At one end of a greasy loop, on a strand of the target, sat an arginine: a long, positively charged side chain next to a run of leucines, valine, glycine and serine. The target was a DUF2147 domain-containing protein from Betaproteobacteria, and its partner was a minibinder of 80 residues. Nothing here was measured; every structure was predicted, and every verdict on binding was inferred from those predictions.

The target sequence was: MKHAWKTAGAAVILGLMSQIALADSAAGVWKNIDDETHQAKALIQISEAGGGELSGKIIKLLHKPDAVCDKCEGDLKDKPVNGMTILWGLKKDGESAWSGGKILDPKSGKVYSAKMKLIDGGKKLEVRGFLGVSLLGRSQVWERQ

The starting binder was: MDKGFFGNESMIEQFSKMSSDEKYKFLKLVKKQVKEAKKKGKLSGFADDVVDVLERYAEITKDDEVKELIEEIIDIVKSN

Folding the sequences together gives this model.
């Protein structure tokens, strides 16, 4: 009776690999929260976009589901905000950080430089939009779902 | 995202809450970043937006020393 549980070890290894992959990546579904407590909250799906880049798409608007980007330019003008790609071009820049990207603000139609990093053990994502220089910008903290 | 994700109004509001000493220290750091970004060609495409924010900062600033620093940064952004 000294060897009854040797076969259980394989399942544990598979579970650990899945958890490590999620913790090291910003891919997944994130909820943005405005700290002023009364702003629209959205669900954003961050995914691999090819070439080692991440992109993010609004998959649900929590308070104005039918909103359109009436101030967007070009092909995005008057398009539904729900389903819109708002993050793109984010390249890995450190172990848990990405930079060199862009973020679209669907309210203003304005595009900012973007960078982001995982915090709180990968449970939260700090997302910063800025005007070419990081001090002229704003950060939000999104929560992994 | 009703209020805008990264609107300039939030930056203006945060700046307005600073004391004159805090504004001056903050703007010294902004000046350093603007100089560096301009040398690296990373300010291109944002120059007008940066000037607009800095002009808004000047409008709400009463301290002459802070205003002078803002104008200095604007001149750097606009220079060739």
């Amino acid at each position: 009776m000294k060897h009854a549980w040797k076969t259980a070890g394989a399942a544990v290894i598979l579970g650990l690999m899945s958890q490590i992959a999620l913790a090291d990546s910003a891919a997944g579904v994130w909820k943005n929260i405005d700290d002023e407590t009364h702003q629209a909250k959205a669900l954003i799906q961050i995914s691999e976009a090819g070439g080692g880049e991440l992109s993010g798409k609004i998959i649900k608007l929590l308070h104005k589901p039918d909103a359109v980007c009436d101030k967007c330019e070009g092909d995005l003008k008057d398009k539904p905000v729900n389903g819109m790609t708002i993050l793109w071009g984010l390249k890995k820049d450190g172990e848990s950080a990405w930079s060199g990207g862009k973020i679209l603000d669907p309210k203003s139609g304005k595009v900012y430089s973007a960078k982001m990093k995982l915090i709180d053990g990968g449970k939260k994502l700090e997302v910063r939009g800025f005007l070419g220089v990081s001090l002229l910008g704003r950060s939000q903290v999104w929560e992994r779902q | 995202m009703d209020k805008g994700f990264f609107g300039n109004e939030s930056m203006i509001e945060q700046f307005s809450k600073m004391s004159s000493d805090e504004k001056y220290k903050f703007l010294k750091l902004v000046k350093k970043q603007v100089k560096e970004a301009k040398k690296k060609g990373k300010l291109s495409g944002f120059a007008d937006d940066v000037v607009d924010v800095l002009e808004r900062y000047a409008e709400i600033t009463k301290d002459d020393e802070v205003k002078e620093l803002i104008e200095e940064i604007i001149d750097i952004v606009k220079s060739n």

That arginine was Arg138, and the loop ran from Leu131 to Leu136, with Tyr112 and Lys110 on a nearby strand. The binder met this surface with an N-terminal loop and three helices. Each new design was built on the best so far, the incumbent, and compared with it.

The first design combined D2E and M11H, and the modelled interface deteriorated. The binder's Met11, in helix 1, had rested against the target's Leu131, Leu136 and Gly137, whereas histidine only grazed Arg138. Glu2, in the N-terminal loop, found no steady partner. A polar ring was probably a poor replacement for a flexible, greasy chain.

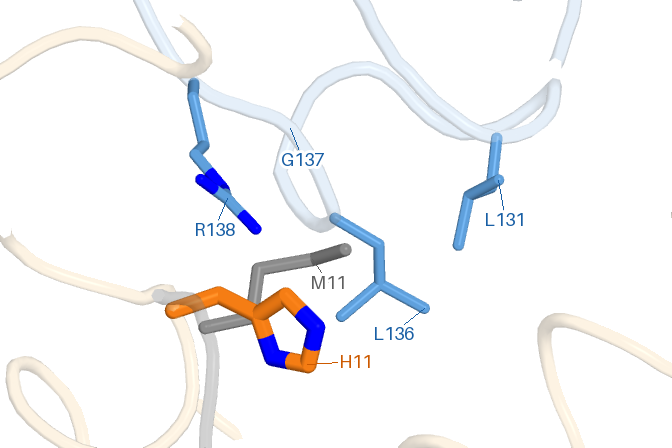
M11H near the target's Leu131, Leu136 and Arg138, with the old side chain gray, the new one orange and target residues blue. These views use one predicted model apiece and draw its polar contacts as dashes; a bond that most other predictions lack is treated as absent in the text.

Next came Q33N with F46R, strongly disfavored by the calculation. In helix 2, the shorter Asn33 kept its packing but lost glutamine's hydrogen bonds to the target's Ser134 and Leu135. In a binder loop, Arg46 gave up phenylalanine's contacts with Tyr112 and Leu131 and brought a positive charge close to the target's Lys102. Either could have been costly.

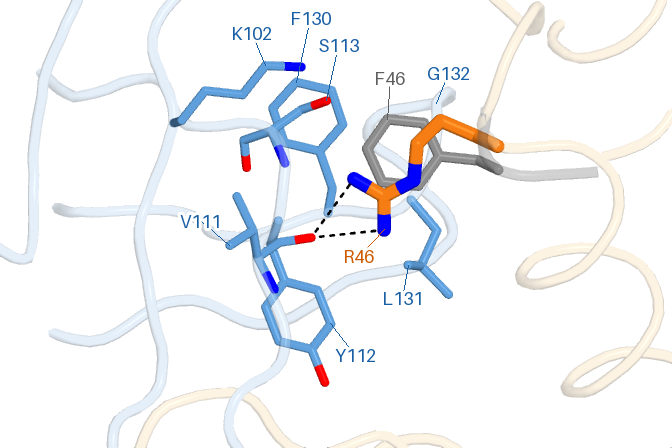
F46R beside the target's Lys102, Tyr112 and Leu131.

For F5D with F6D, the predicted effect was strongly negative. These two rings in the N-terminal loop had covered a broad target patch including Ile103, Tyr112 and Trp142. The aspartates made only glancing contacts, and the binder adopted a different pose, suggesting that the starting design relied on at least one ring.

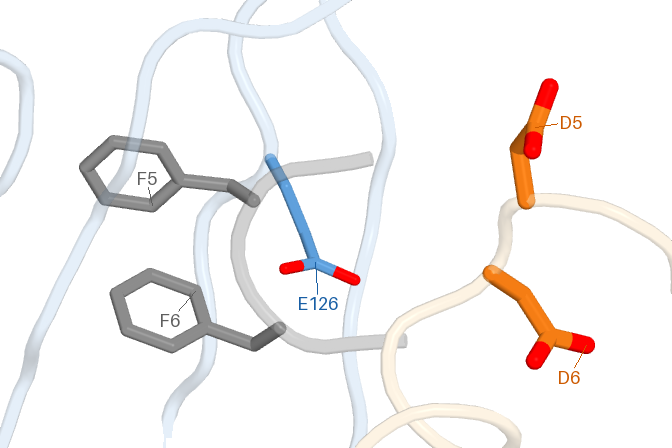
F5D and F6D with the target's Glu126, the old binder overlaid on the new pose.

L29H and F46Y together left the score essentially level. Position 29, in helix 2, only brushed the target's Leu135 either way. Tyr46 preserved the ring's packing on Tyr112, Leu131 and Gly132 and added hydrogen bonds to Ser113, with no evident net gain.

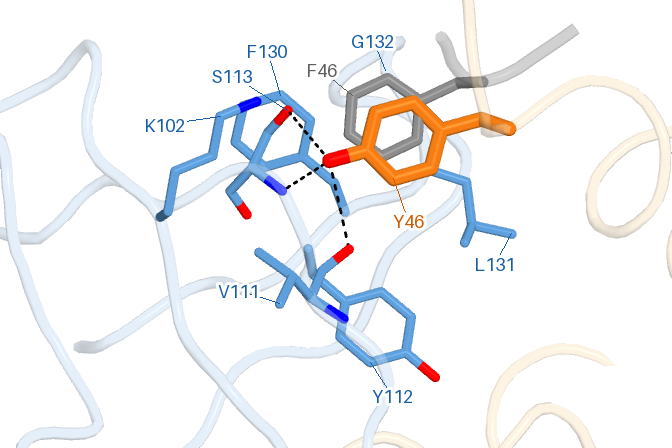
F46Y among the target's Tyr112, Ser113, Leu131 and Gly132.

The calculation was similarly indifferent to F5Y with Q33E. Tyr5 traded several of phenylalanine's partners for others, including the target's Lys41 and Pro106. Glu33, which has glutamine's length, still reached the backbone of Ser134 and Leu135. The starting binder remained the incumbent.

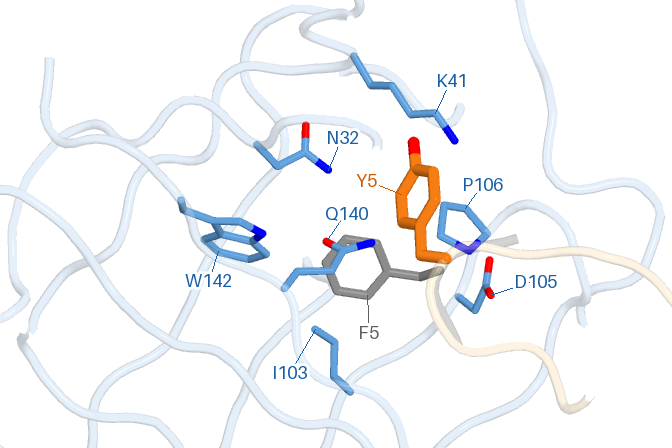
F5Y with the target's Lys41, Ile103, Asp105 and Pro106.

With G7L and S10Y, both in helix 1, the modelled interface improved. Glycine had hardly met the target, but Leu7 nestled against Tyr112, Phe130, Leu131, Gly137 and Arg138. Tyr10 lost serine's hydrogen bond to Arg138 while still packing against it. Filling a largely nonpolar space was a plausible explanation, although the two contributions could not be separated. Both substitutions were carried forward.

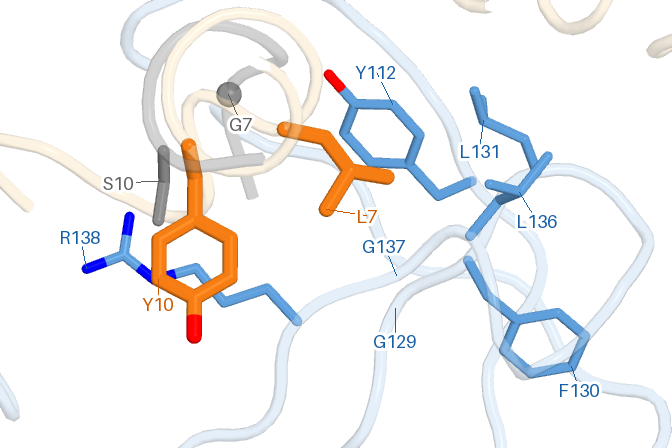
G7L and S10Y near the target's Tyr112, Phe130, Leu131 and Arg138.

F5K with M11L proved superior by the score and became the incumbent. The binder's Phe5 had been touching Ile103, Arg138 and their neighbors, while Lys5 held no steady contact. Leu11 lay on Leu136 and Gly137, where methionine had most recently touched Leu131 and Leu136. Leucine suits both a helix and a greasy surface, but the contacts did not really explain the gain.

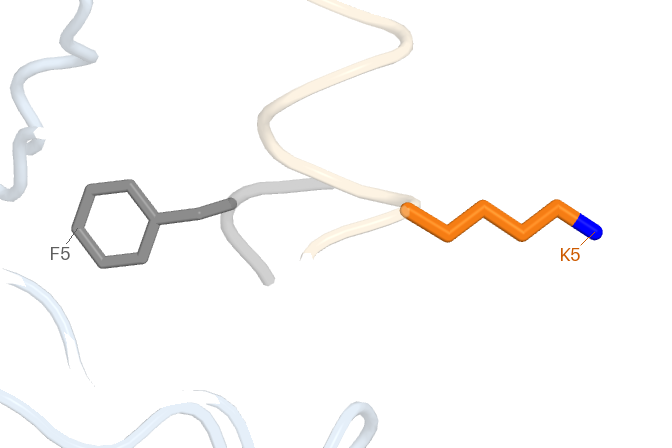
F5K, the old binder overlaid on the new pose, with no target residue near enough to draw.

The pairing of F6Y and F26E was heavily disfavored, and no reliable pose emerged. By then the binder's Phe6 only skimmed Asp105 and Arg138, while Phe26, in helix 2, rested on Leu135. A carboxylate against that target leucine would be a poor match, though the tyrosine could not be excused.

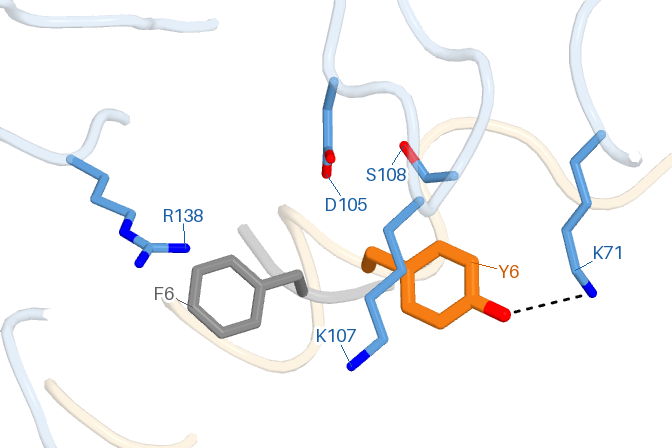
F6Y near the target's Asp105, Lys107 and Arg138.

K3R with F6W had a neutral predicted effect. Arg3 brushed the target around Lys107, where lysine had made no lasting contact. Trp6 reached Tyr112, Arg138 and Gln140 and formed a backbone hydrogen bond with Arg138. A larger footprint was evidently not enough to displace the incumbent.

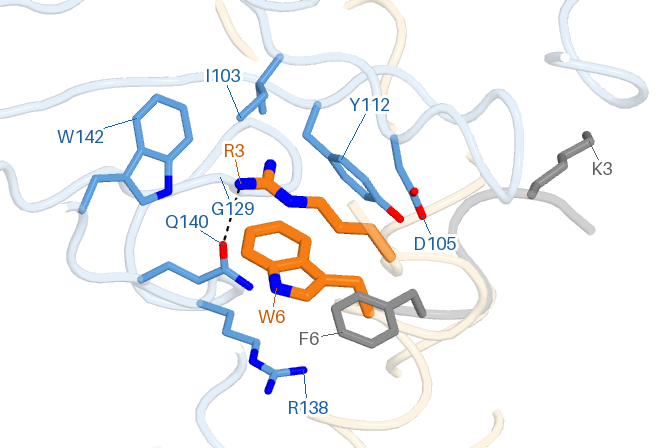
K3R and F6W with the target's Asp105, Tyr112, Arg138 and Gln140, the old binder overlaid on the new pose.

Y10Q and D49W gave a far inferior design by the score, one that could not be placed with confidence. The binder's Tyr10 had lain against Arg138, and Asp49, in helix 3, had touched Leu131 and formed a salt bridge with Lys110. Losing the ring at one position or swapping a small acid for a bulky indole at the other might have been responsible.

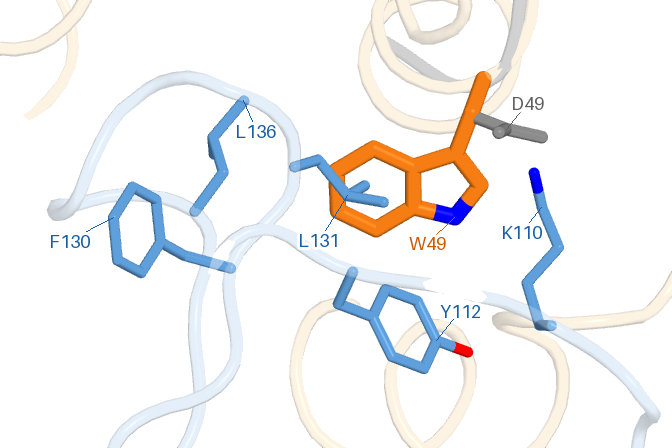
D49W near the target's Lys110, Tyr112 and Leu131, the variant overlaid on the earlier pose.

D2E with D49E left the modelled interface about as good as before. Position 2 had no steady partner with either acid. Glu49 stayed on the target's Leu131 but dropped the salt bridge to Lys110, so that bridge appeared dispensable.

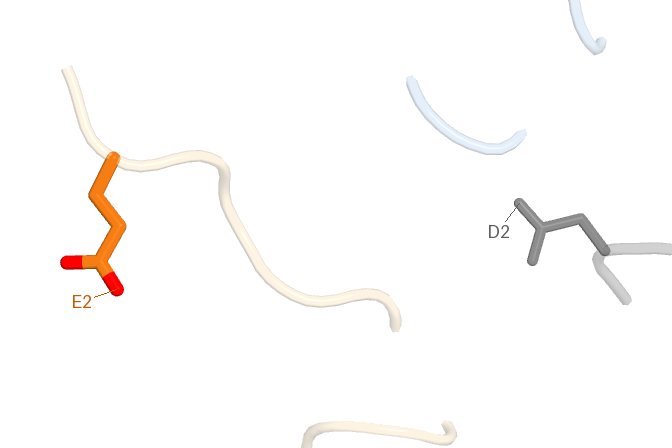
D2E, the old binder overlaid on the new pose, with no target residue within drawing range.

When F6Y was combined with Q33F, the predicted effect was sharply negative, with no trustworthy pose. Phenylalanine could not supply the hydrogen bonds that the binder's Gln33 had made to the backbone of Ser134 and Leu135. Yet Tyr6 had now appeared in two designs that lost their pose, so the cause stayed ambiguous.

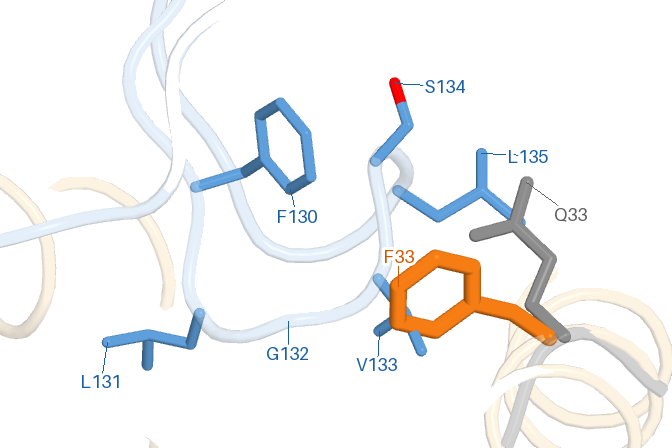
Q33F beside the target's Val133, Ser134 and Leu135, the variant overlaid on the earlier pose.

Under Y10D and F26Q, the modelled interface deteriorated badly, again leaving the pose uncertain. The binder lost two rings, one from the target's Arg138 and one from Leu135. Aspartate might have seemed a natural partner for arginine, but any such attraction failed to rescue this pair.

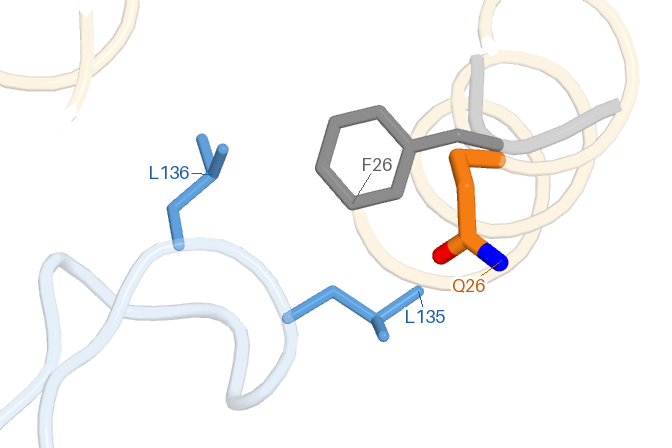
F26Q by the target's Leu135 and Leu136, the variant overlaid on the earlier pose.

A37T with V50Y was strongly disfavored. Thr37, in helix 2, pressed on the target's Val133, which alanine had only grazed. In helix 3, Val50 had sat on Leu131 and Leu136; tyrosine kept those partners, reached further along the loop and hydrogen-bonded to its backbone. Meanwhile, the binder's Leu7 lost Leu131, and Phe26 shifted from Leu135 to Leu136. The added bulk may have disturbed the neighboring packing.

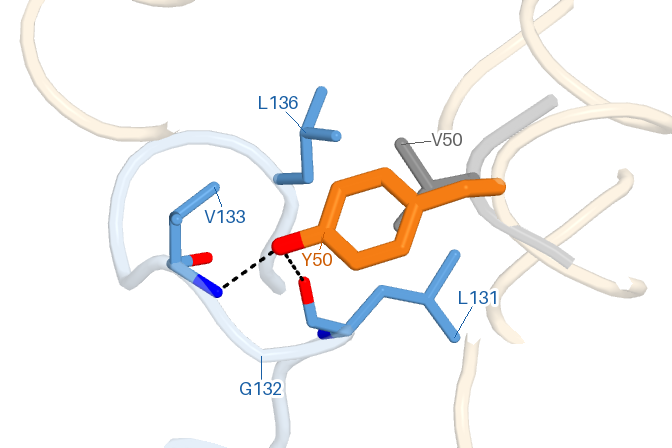
V50Y against the target's Leu131, Gly132, Val133 and Leu136.

D2E with L11A was inferior by the score. Glu2 again had no steady partner, and Ala11 no longer reached the target's Leu136 and Gly137. Since D2E had already appeared in a neutral design, the shortened side chain was the likelier cause. Along with the histidine result, this suggested that position 11 needed a sizeable aliphatic residue.

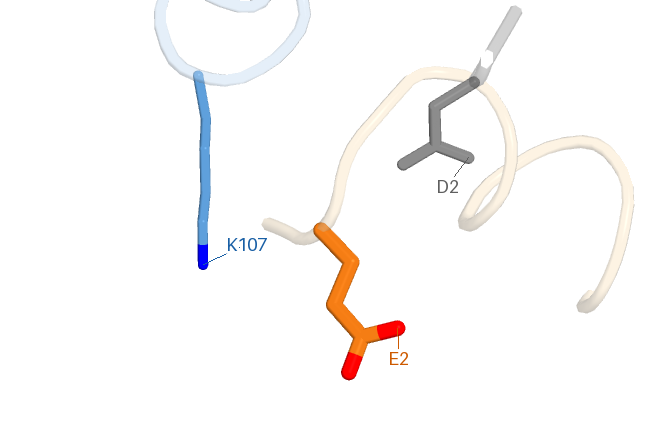
D2E with the target's Lys107, the old binder overlaid on the new pose.

The calculation came down heavily against K42M with D49N, and the binder moved to another pose. Lys42, in a binder loop, had scarcely touched Gly132, whereas methionine settled on Lys110, Tyr112 and Leu131. Asn49 left Lys110 and Leu131 for a hydrogen bond to the backbone of Gly137. A new greasy contact or the lost charge could have prompted the move.

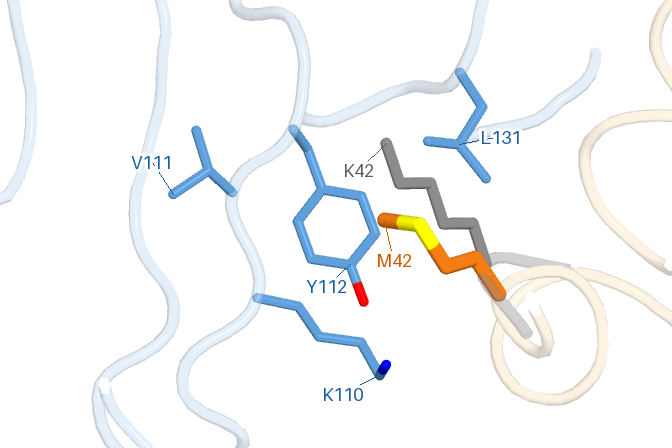
K42M among the target's Lys110, Tyr112 and Leu131, the old binder overlaid on the new pose.

For G4Y with F6D, the predicted effect was positive, and both entered the incumbent. Tyr4 packed on the target's Arg138, where glycine had offered nothing steady. Asp6 replaced a barely engaged ring and made a salt bridge with Lys110. New backbone hydrogen bonds also joined the binder's Asp2 to Lys107 and Leu7 to Tyr112. F6D had earlier belonged to a strongly disfavored pair; perhaps the ring became expendable once Leu7 occupied part of its old patch.

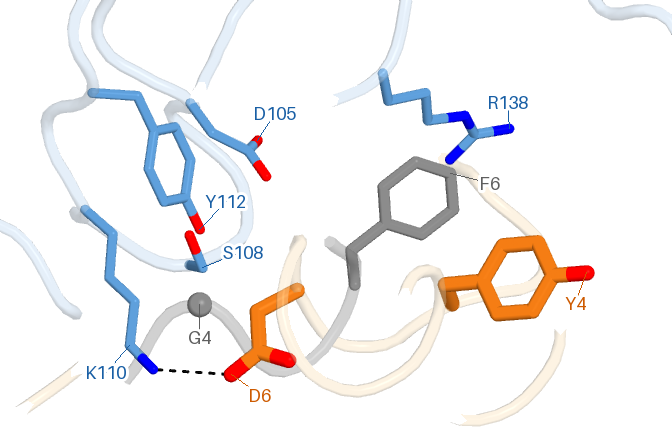
G4Y and F6D near the target's Lys110, Tyr112 and Arg138.

D2N with Q33E made no appreciable difference to the score. Asn2 removed a negative charge from beside the target's Asp34 and added hydrogen bonds to Asp34 and Arg138. Glu33 again held the backbone of Ser134 and Leu135, while the binder's Phe26 lost contact with Leu135. Neither substitution was kept.

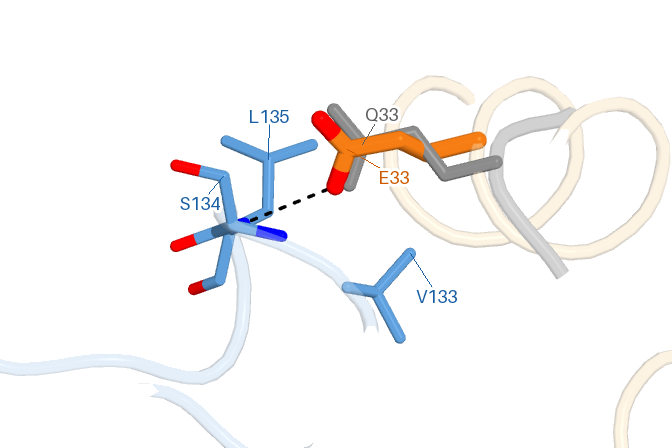
Q33E alongside the target's Val133, Ser134 and Leu135.

The best design overall therefore carried G4Y, F5K, F6D, G7L, S10Y and M11L. It was far superior to the start by the score, and its interface was predicted with confidence.

Its sequence was: MDKYKDLNEYLIEQFSKMSSDEKYKFLKLVKKQVKEAKKKGKLSGFADDVVDVLERYAEITKDDEVKELIEEIIDIVKSN

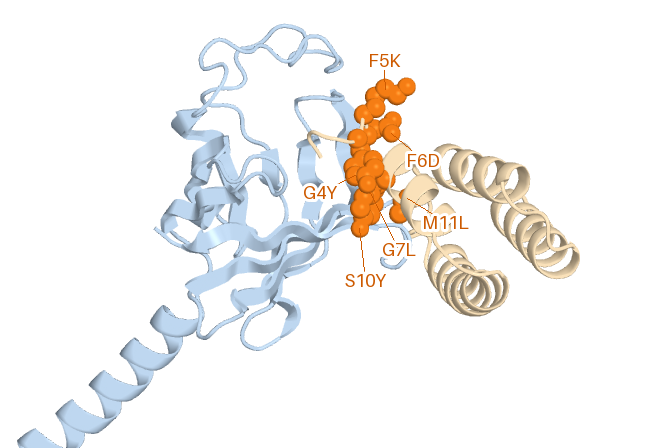
The final complex, with the target pale blue, the binder pale orange and side chains differing from the start shown as orange spheres.

What did this target want? With the caution that substitutions always came in pairs, the predictions favored nonpolar coverage of its Leu131 to Leu136 loop and the adjoining strands. Leucines at binder positions 7 and 11 supplied part of it, supported by Phe26, the compact Val30 and Val50, and phenylalanine or tyrosine at 46. They also favored tyrosines at 4 and 10 against Arg138, and an aspartate at 6 facing Lys110 once helix 1 had been filled out. Position 33 suited glutamine or glutamate, long enough to hydrogen-bond to the loop backbone, and 49 accepted either acid.

The choices to avoid, as far as the predictions went, were small or polar residues at 11, polar replacements for the rings at 10 and 26, tyrosine at 6, a positive charge at 46, and large aromatics at 33, 49 or 50. Extra contacts alone did not guarantee a better modelled interface.